# Binding alkyl hydroperoxide reductase with a minibinder

The target is alkyl hydroperoxide reductase from Mycobacterium.

Target sequence: MAGVVLTTLATGCSSGRDAVAQGGTFEFVSPGGKTDIYYNPPSGRGRPGPLSGPDLADPAHPLSLDDPIFAGRVVVINIWGQWCGPCRAEVSQLQQVYDATRDAGVSFVGIDVRDSNRQAALDFVNDRHVTFPSIYDPAMRTLIAFGGKYPTTVIPSTLVLDRQHRVAAVFLRELLAADLQPVVQKVAHE

Starting binder sequence: MKFKTYDELLEYVEKEVAKISPDAILIVLRAKDDEGEWYVFIYELNGKEYMLGYANIKTLDLEGI

Modelled complex:
Amino acid sequence: MAGVVLTTLATGCSSGRDAVAQGGTFEFVSPGGKTDIYYNPPSGRGRPGPLSGPDLADPAHPLSLDDPIFAGRVVVINIWGQWCGPCRAEVSQLQQVYDATRDAGVSFVGIDVRDSNRQAALDFVNDRHVTFPSIYDPAMRTLIAFGGKYPTTVIPSTLVLDRQHRVAAVFLRELLAADLQPVVQKVAHE
Amino acid sequence: MKFKTYDELLEYVEKEVAKISPDAILIVLRAKDDEGEWYVFIYELNGKEYMLGYANIKTLDLEGI
């Protein structure tokens, strides 16, 4: 009796909609439409809820945004799946940004979603020499941290958290290093 | 929050989605991880998808919303 609804929703641009300021948060519409969302000024940014889950590489030890290793650092969160073509295409670009920014106080954390085979996901990150950790989250349960405030279930999605772990930017698309690195550097120097 | 039947769970979630917006569309997925098998509730609004909550398929104990 289980109802399974396969979601193949096309995440197209919504016609005519622009981001508008809400309460203590602000959205700005990018020239590329609704896929690049910026939250400024910093004082109006919101924080995600608690984000924690098993480390893809070491499932006995949870990876949490609240871990002291992330304190005071910008955190780039990338939501991906090894089966996802655009996710596969961007991973070297994300690694390039991480390599270029890690010494400036930037951490990356992946969230591997909808990968029913943990070993396949692990093989992917190892084969691509990804050196930042990922949460293994095949059921997307950790995404509740973003709730109804940040759109996160269409992949790839990338969030940039500032040094106070408030959401500074969301990208609902495949990224090049040139798309992401300037944003991360700007947020890191705020 | 725990429900006795899937129908009661679904009715509750549908009412919560309607409170968000009459234009919001509930999407229900079924997924499995090392801790169990889950109903996963997502809603689509204005071309974007948002995580809403999840419930274990056996216990029907809803998290989120």

All structures and binding effects described here come from computation, not from measurement.

## Binder position 54 and the target helix

The first variant carries Y54K, and under this swap predicted affinity for the target goes down sharply. In the starting design, the initial incumbent, Y54 sits on the binder's third strand and rests against R141 in a target helix. With lysine there, the model cannot place the binder with confidence. An aromatic ring offers a broad face for an arginine side chain to lie along, whereas lysine is narrow, flexible and of the same charge as arginine. Loss of the ring is a plausible cause, perhaps compounded by repulsion.

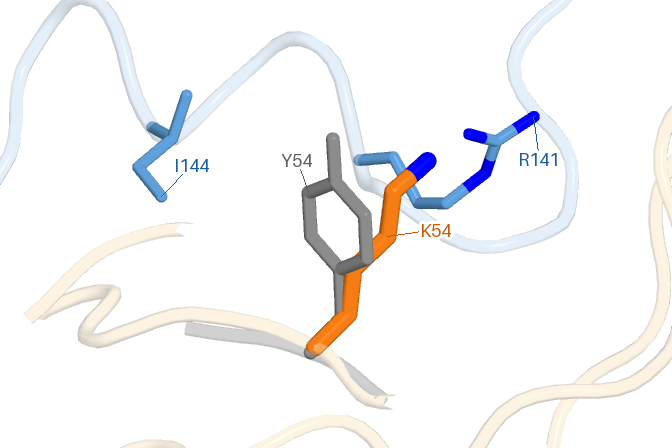
Y54K laid onto the earlier design's pose near target R141 and I144, with the old side chain in gray, the new one in orange and target residues in blue. Throughout, dashed lines are the polar contacts of just the one model drawn; the text goes by what most predictions agree on, which may be fewer bonds.

The next variant places Y54W on the binder, and its predicted affinity roughly matches the incumbent's. Tryptophan keeps the contact with target R141 and also reaches I144. The pose shifts, bringing binder V40 against target A139 and binder M51 against target M140. The added contacts yield no clear gain, which suggests that tyrosine already supplies what this site needs from a ring. The starting design remains the incumbent.

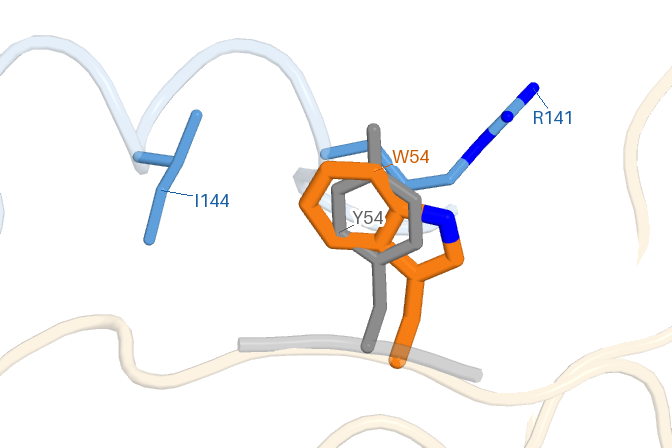
Y54W shown with target R141 and I144.

The Y54R variant's engagement with the target likely fades severely. The contact between tyrosine and target R141 gives way to a complex with no dependable pose. Arginine has a flat tip and can stack on another arginine, but it brings a positive charge and less nonpolar surface than a ring. Length and a planar end group appear insufficient, and Y54 stays.

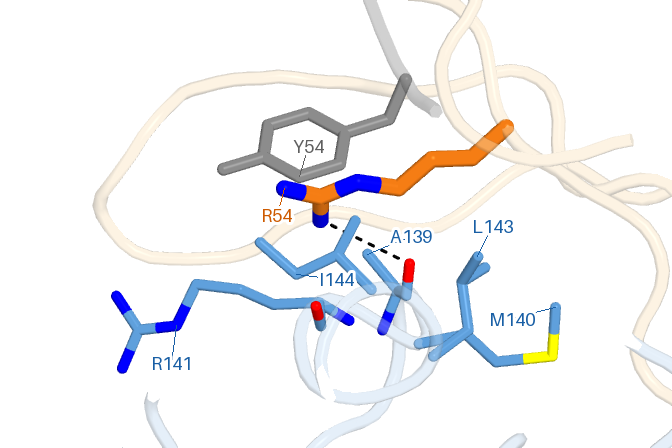
Y54R shown with target A139, M140, R141, L143 and I144.

## The third strand around target P151

K48Y is predicted, relative to the incumbent, to be beneficial for binding the target. Binder K48, on the third strand, lies against target P151 and L172. Tyrosine retains both, adds target P31 and forms a hydrogen bond to the backbone of target K34. The pose also adjusts: binder E49 gains a backbone hydrogen bond with target T153, and binder Y54 now meets target I144.

Tyrosine seems suited to this site because its ring can cover proline and leucine surfaces while its hydroxyl can reach a polar backbone group. The benefit may come from these local contacts, the reseating of the strand, or both. K48Y is carried forward in the new incumbent.

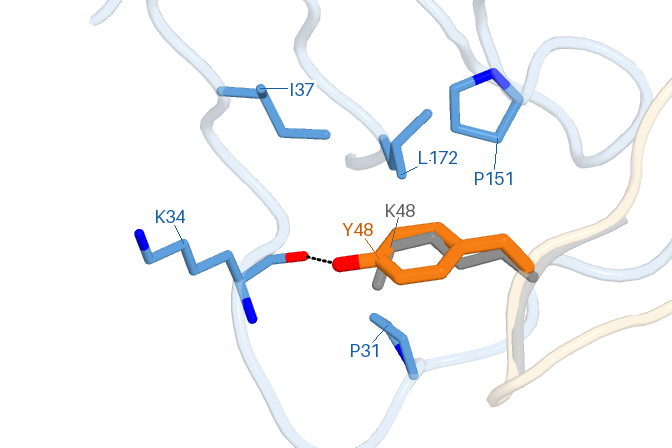
K48Y, with the old binder laid onto the new pose, among target P31, K34, I37, P151 and L172.

The Y50H variant is predicted to show weaker binding than the incumbent. Binder Y50, further along the same strand, spreads across G148, Y150 and P151 in a target loop. Histidine holds only P151, and in the shifted pose binder Y54 loses target I144. Glycine leaves its backbone exposed, providing a flat place for a ring to settle. The smaller, more polar imidazole probably covers too little of this surface, and the swap is dropped.

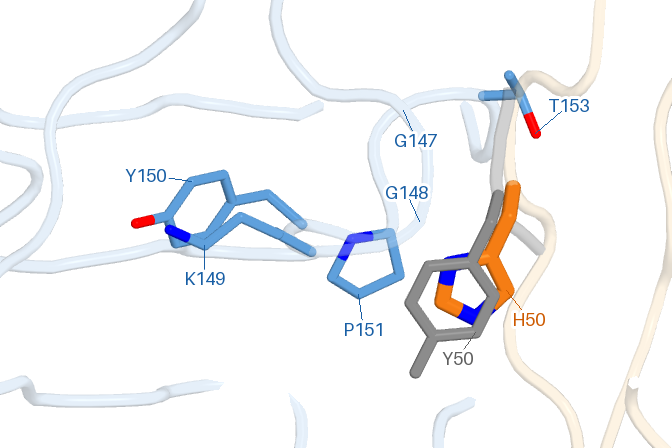
Y50H shown with target G147, G148, K149, Y150, P151 and T153.

## The first two strands and a neighboring loop

Under A24L, modelled affinity for the target goes down. Position 24 lies in a binder loop, and neither alanine nor leucine makes a lasting contact with the target, although the pose moves. The contacts do not explain the loss. The larger side chain may disturb the binder's own packing, but that is conjecture. A24 is retained.

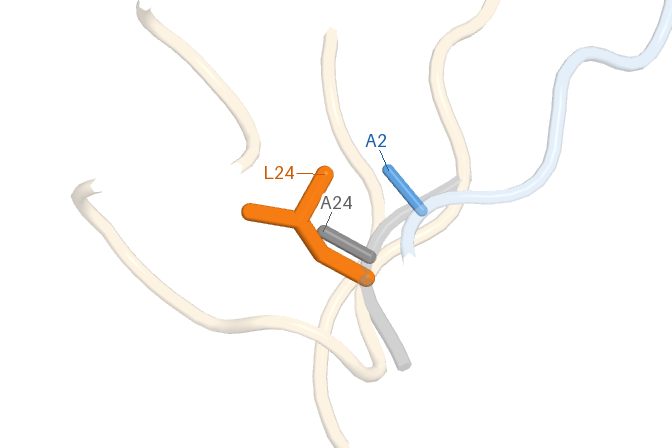
A24L shown with target A2.

Another variant puts Y39K on the binder, and computed affinity falls far below the incumbent's. Y39, on the second strand, has no persistent target contact, yet the lysine variant cannot be docked reliably. Side chains alternate between the faces of a strand, and both neighbors, binder W38 and V40, face the target. Y39 therefore probably points toward the binder's own core, where a charge in place of a ring would be costly. The incumbent is unchanged.

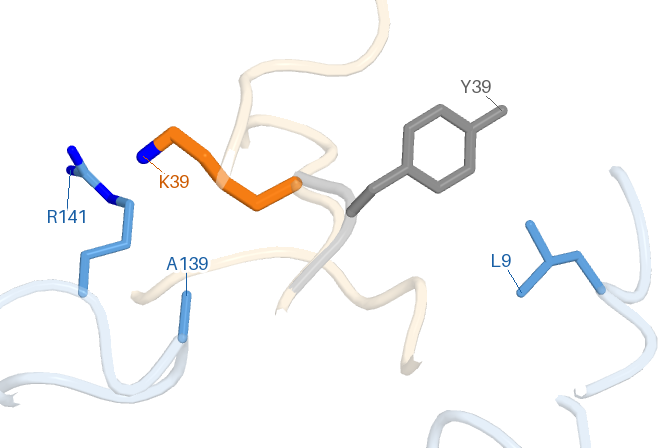
Y39K laid onto the earlier design's pose, with target L9, A139 and R141.

The V40W variant's engagement with the target likely weakens greatly. Binder V40, also on the second strand, only grazes target A139 and M140, and with tryptophan no credible arrangement of the complex emerges. A light contact need not mean that there is room to fill. The indole may be too bulky for the gap, and the swap also removes a branched residue well suited to strands. V40 stays.

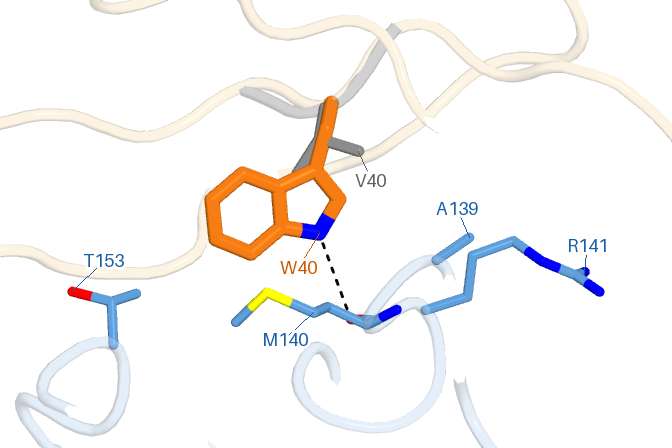
V40W shown with target A139, M140, R141 and T153.

Y39F is expected, relative to the incumbent, to be neutral for binding the target. The pose shifts, but phenylalanine, like tyrosine, forms no steady contact across the interface. Read alongside the lysine variant, this suggests that the hydroxyl is dispensable while the hydrophobic ring matters, presumably as support for the fold. With no clear gain, the incumbent keeps Y39.

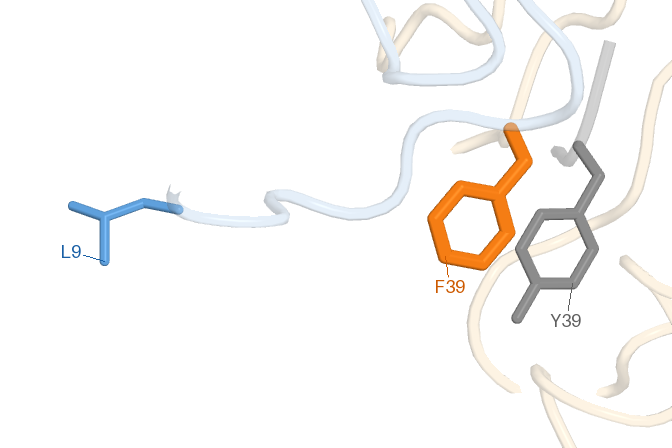
Y39F shown with target L9.

The W38D variant is expected to show much weaker binding than the incumbent. Binder W38, on the second strand, lies against target A139 and R141, and the aspartate variant has no well-defined pose. An acid near an arginine might look attractive, but R141 already forms salt bridges with binder D33 and E35. Aspartate would crowd more negative charge into that group while giving up a large nonpolar surface, which could account for the loss. W38 remains.

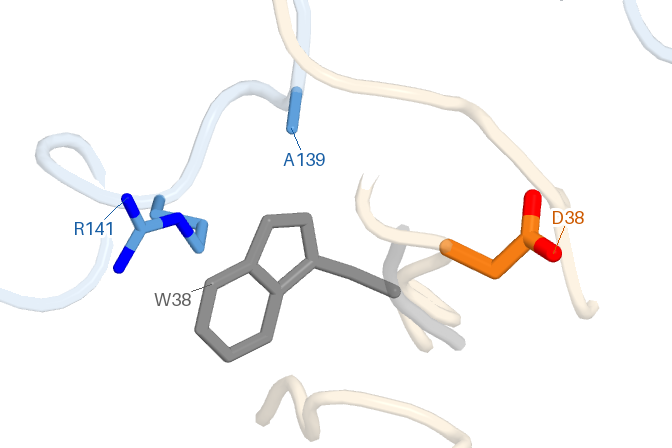
W38D laid onto the earlier design's pose, with target A139 and R141.

Under R30A, predicted affinity for the target goes down steeply. Binder R30, on the first strand, has no stable target contact, yet with alanine the placement of the binder becomes uncertain. No lost interface contact accounts for this. The effect may be indirect, since this strand also carries binder A31 and D33, which meet target A139, P138 and R141. The swap is not kept.

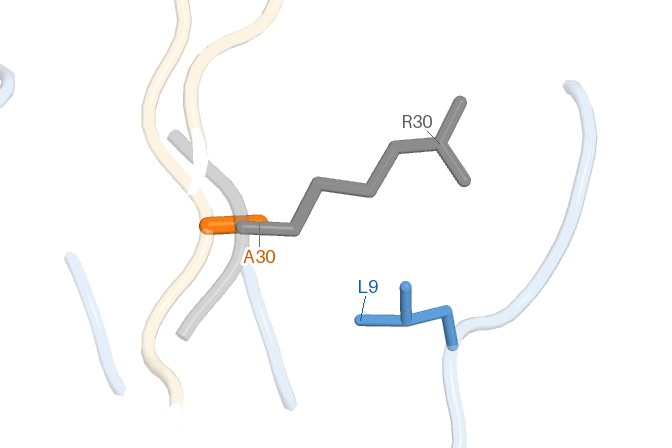
R30A laid onto the earlier design's pose, with target L9.

## The third strand and the sheet beside it

The following variant introduces G53E on the binder, and predicted affinity decreases relative to the incumbent. G53, on the third strand, just brushes target I144. Glutamate does the same in a shifted pose, so the contacts say little about the decline. A charged side chain that finds no partner beside an isoleucine may be a burden, or the binder may have little room where the glycine sits. G53 is retained.

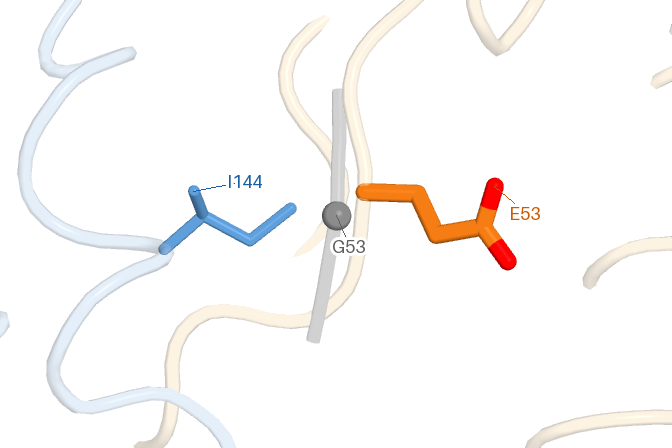
G53E shown with target I144.

The Y50P variant's engagement with the target likely fades drastically. Tyrosine spans target G148, Y150 and P151, whereas proline leaves the model unable to settle on a complex. As with histidine, the broad ring is lost. Proline also lacks an amide hydrogen and restricts the backbone, here directly beside binder E49, whose backbone pairs with that of target T152. Distortion of this pairing could explain why the penalty exceeds that of histidine. Y50 stays.

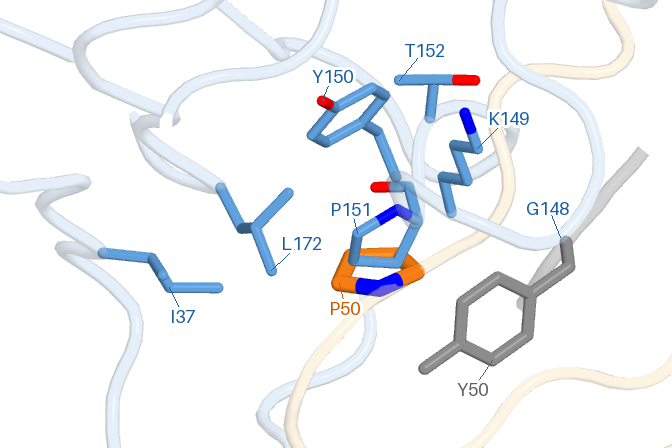
Y50P laid onto the earlier design's pose, with target I37, G148, K149, Y150, P151, T152 and L172.

R30E is predicted, relative to the incumbent, to be beneficial for binding the target. Neither arginine nor glutamate at this first-strand position touches the target consistently. The pose shifts, but the contacts offer no explanation for the gain. Simply removing the positive charge cannot be the reason, because alanine does that too and fares far worse. A long polar side chain may support the binder's sheet, with glutamate fitting its electrostatic surroundings better, though this is only an inference. R30E joins K48Y in the new incumbent.

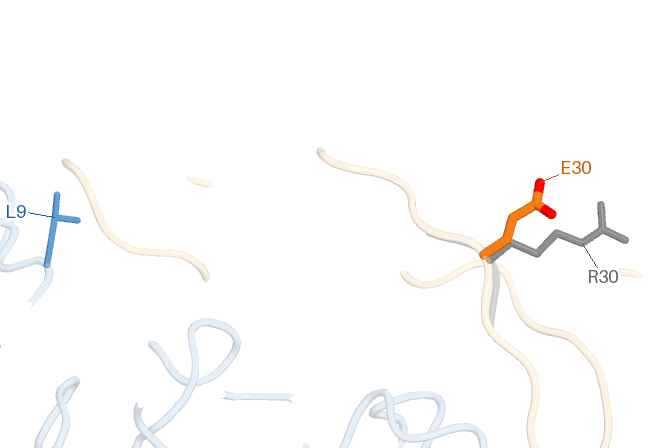
R30E shown with target L9.

The Y48D variant is predicted to show weaker binding than the incumbent. In the current pose, binder Y48 contacts target S30, P151 and L172 and hydrogen bonds to the backbone of target K34. Aspartate keeps only P151. Both the original lysine and tyrosine extend to L172, so reach and nonpolar surface seem important here, and tyrosine adds a well-placed hydroxyl. Short, charged aspartate offers none of these, and Y48 remains.

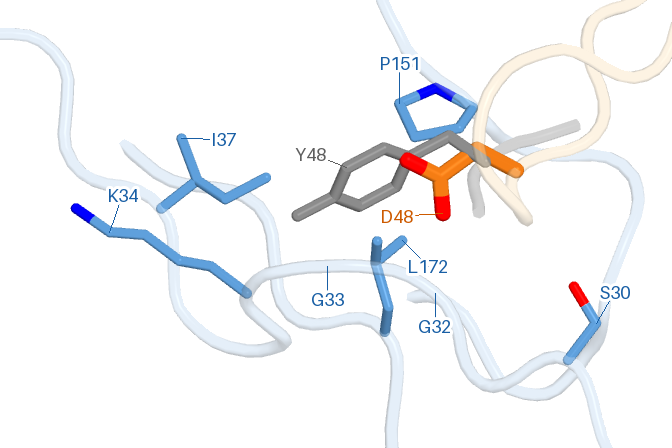
Y48D shown with target S30, G32, G33, K34, I37, P151 and L172.

Under Y54E, computed affinity for the target goes down markedly. Binder Y54 lies against target R141 and I144 in the incumbent, and with glutamate no trustworthy pose is found. An acid could in principle pair with R141, yet it fares poorly, as lysine and arginine did on the starting design. Repulsion alone thus cannot explain this position. The reading that fits all four swaps is that the site favors an aromatic ring over a charge of either sign. The incumbent stands.

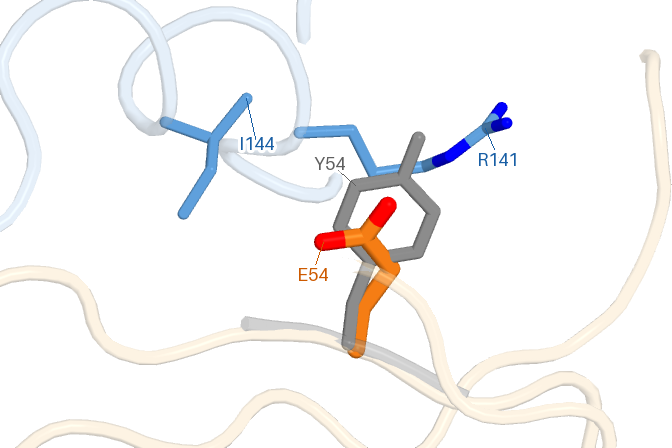
Y54E shown with target R141 and I144.

## The interface as a whole

The best design overall carries K48Y and R30E. It is predicted to bind better than the starting design, and its interface is modelled with confidence.

Final binder sequence: MKFKTYDELLEYVEKEVAKISPDAILIVLEAKDDEGEWYVFIYELNGYEYMLGYANIKTLDLEGI

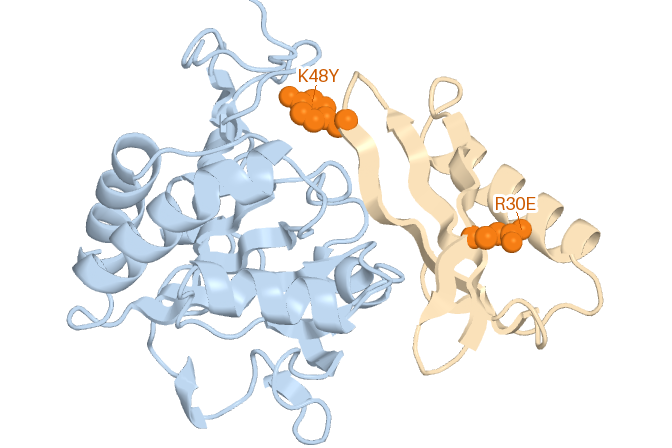
The whole final complex, with the target in pale blue, the binder in pale orange and the side chains that differ from the start as orange spheres.

The predictions favor a binder sheet that presents aromatic side chains to two regions of the target. Around the target helix, binder W38 covers A139 and R141, while tyrosine or tryptophan at binder position 54 covers R141 and I144. On the target loops, binder Y50 spans G148, Y150 and P151, and binder Y48 bridges P151 and L172 while hydrogen bonding to the K34 backbone.

Other contacts complete the modelled interface, although no variant tests them. Binder D33 and E35 form salt bridges with target R141, and binder E49 hydrogen bonds to target T152 and T153. Binder A31, I42 and M51 supply nonpolar contact with target A139, T153 and the L143–I144 pair, respectively.

Away from the main contacts, the predictions favor glutamate at binder position 30, an aromatic ring at 39 and the existing small residues at 24, 40 and 53. They disfavor alanine at 30, histidine or proline at 50, and added bulk at 40. Above all, they argue against trading an aromatic ring for a charged side chain, even where an opposite charge lies close by on the target.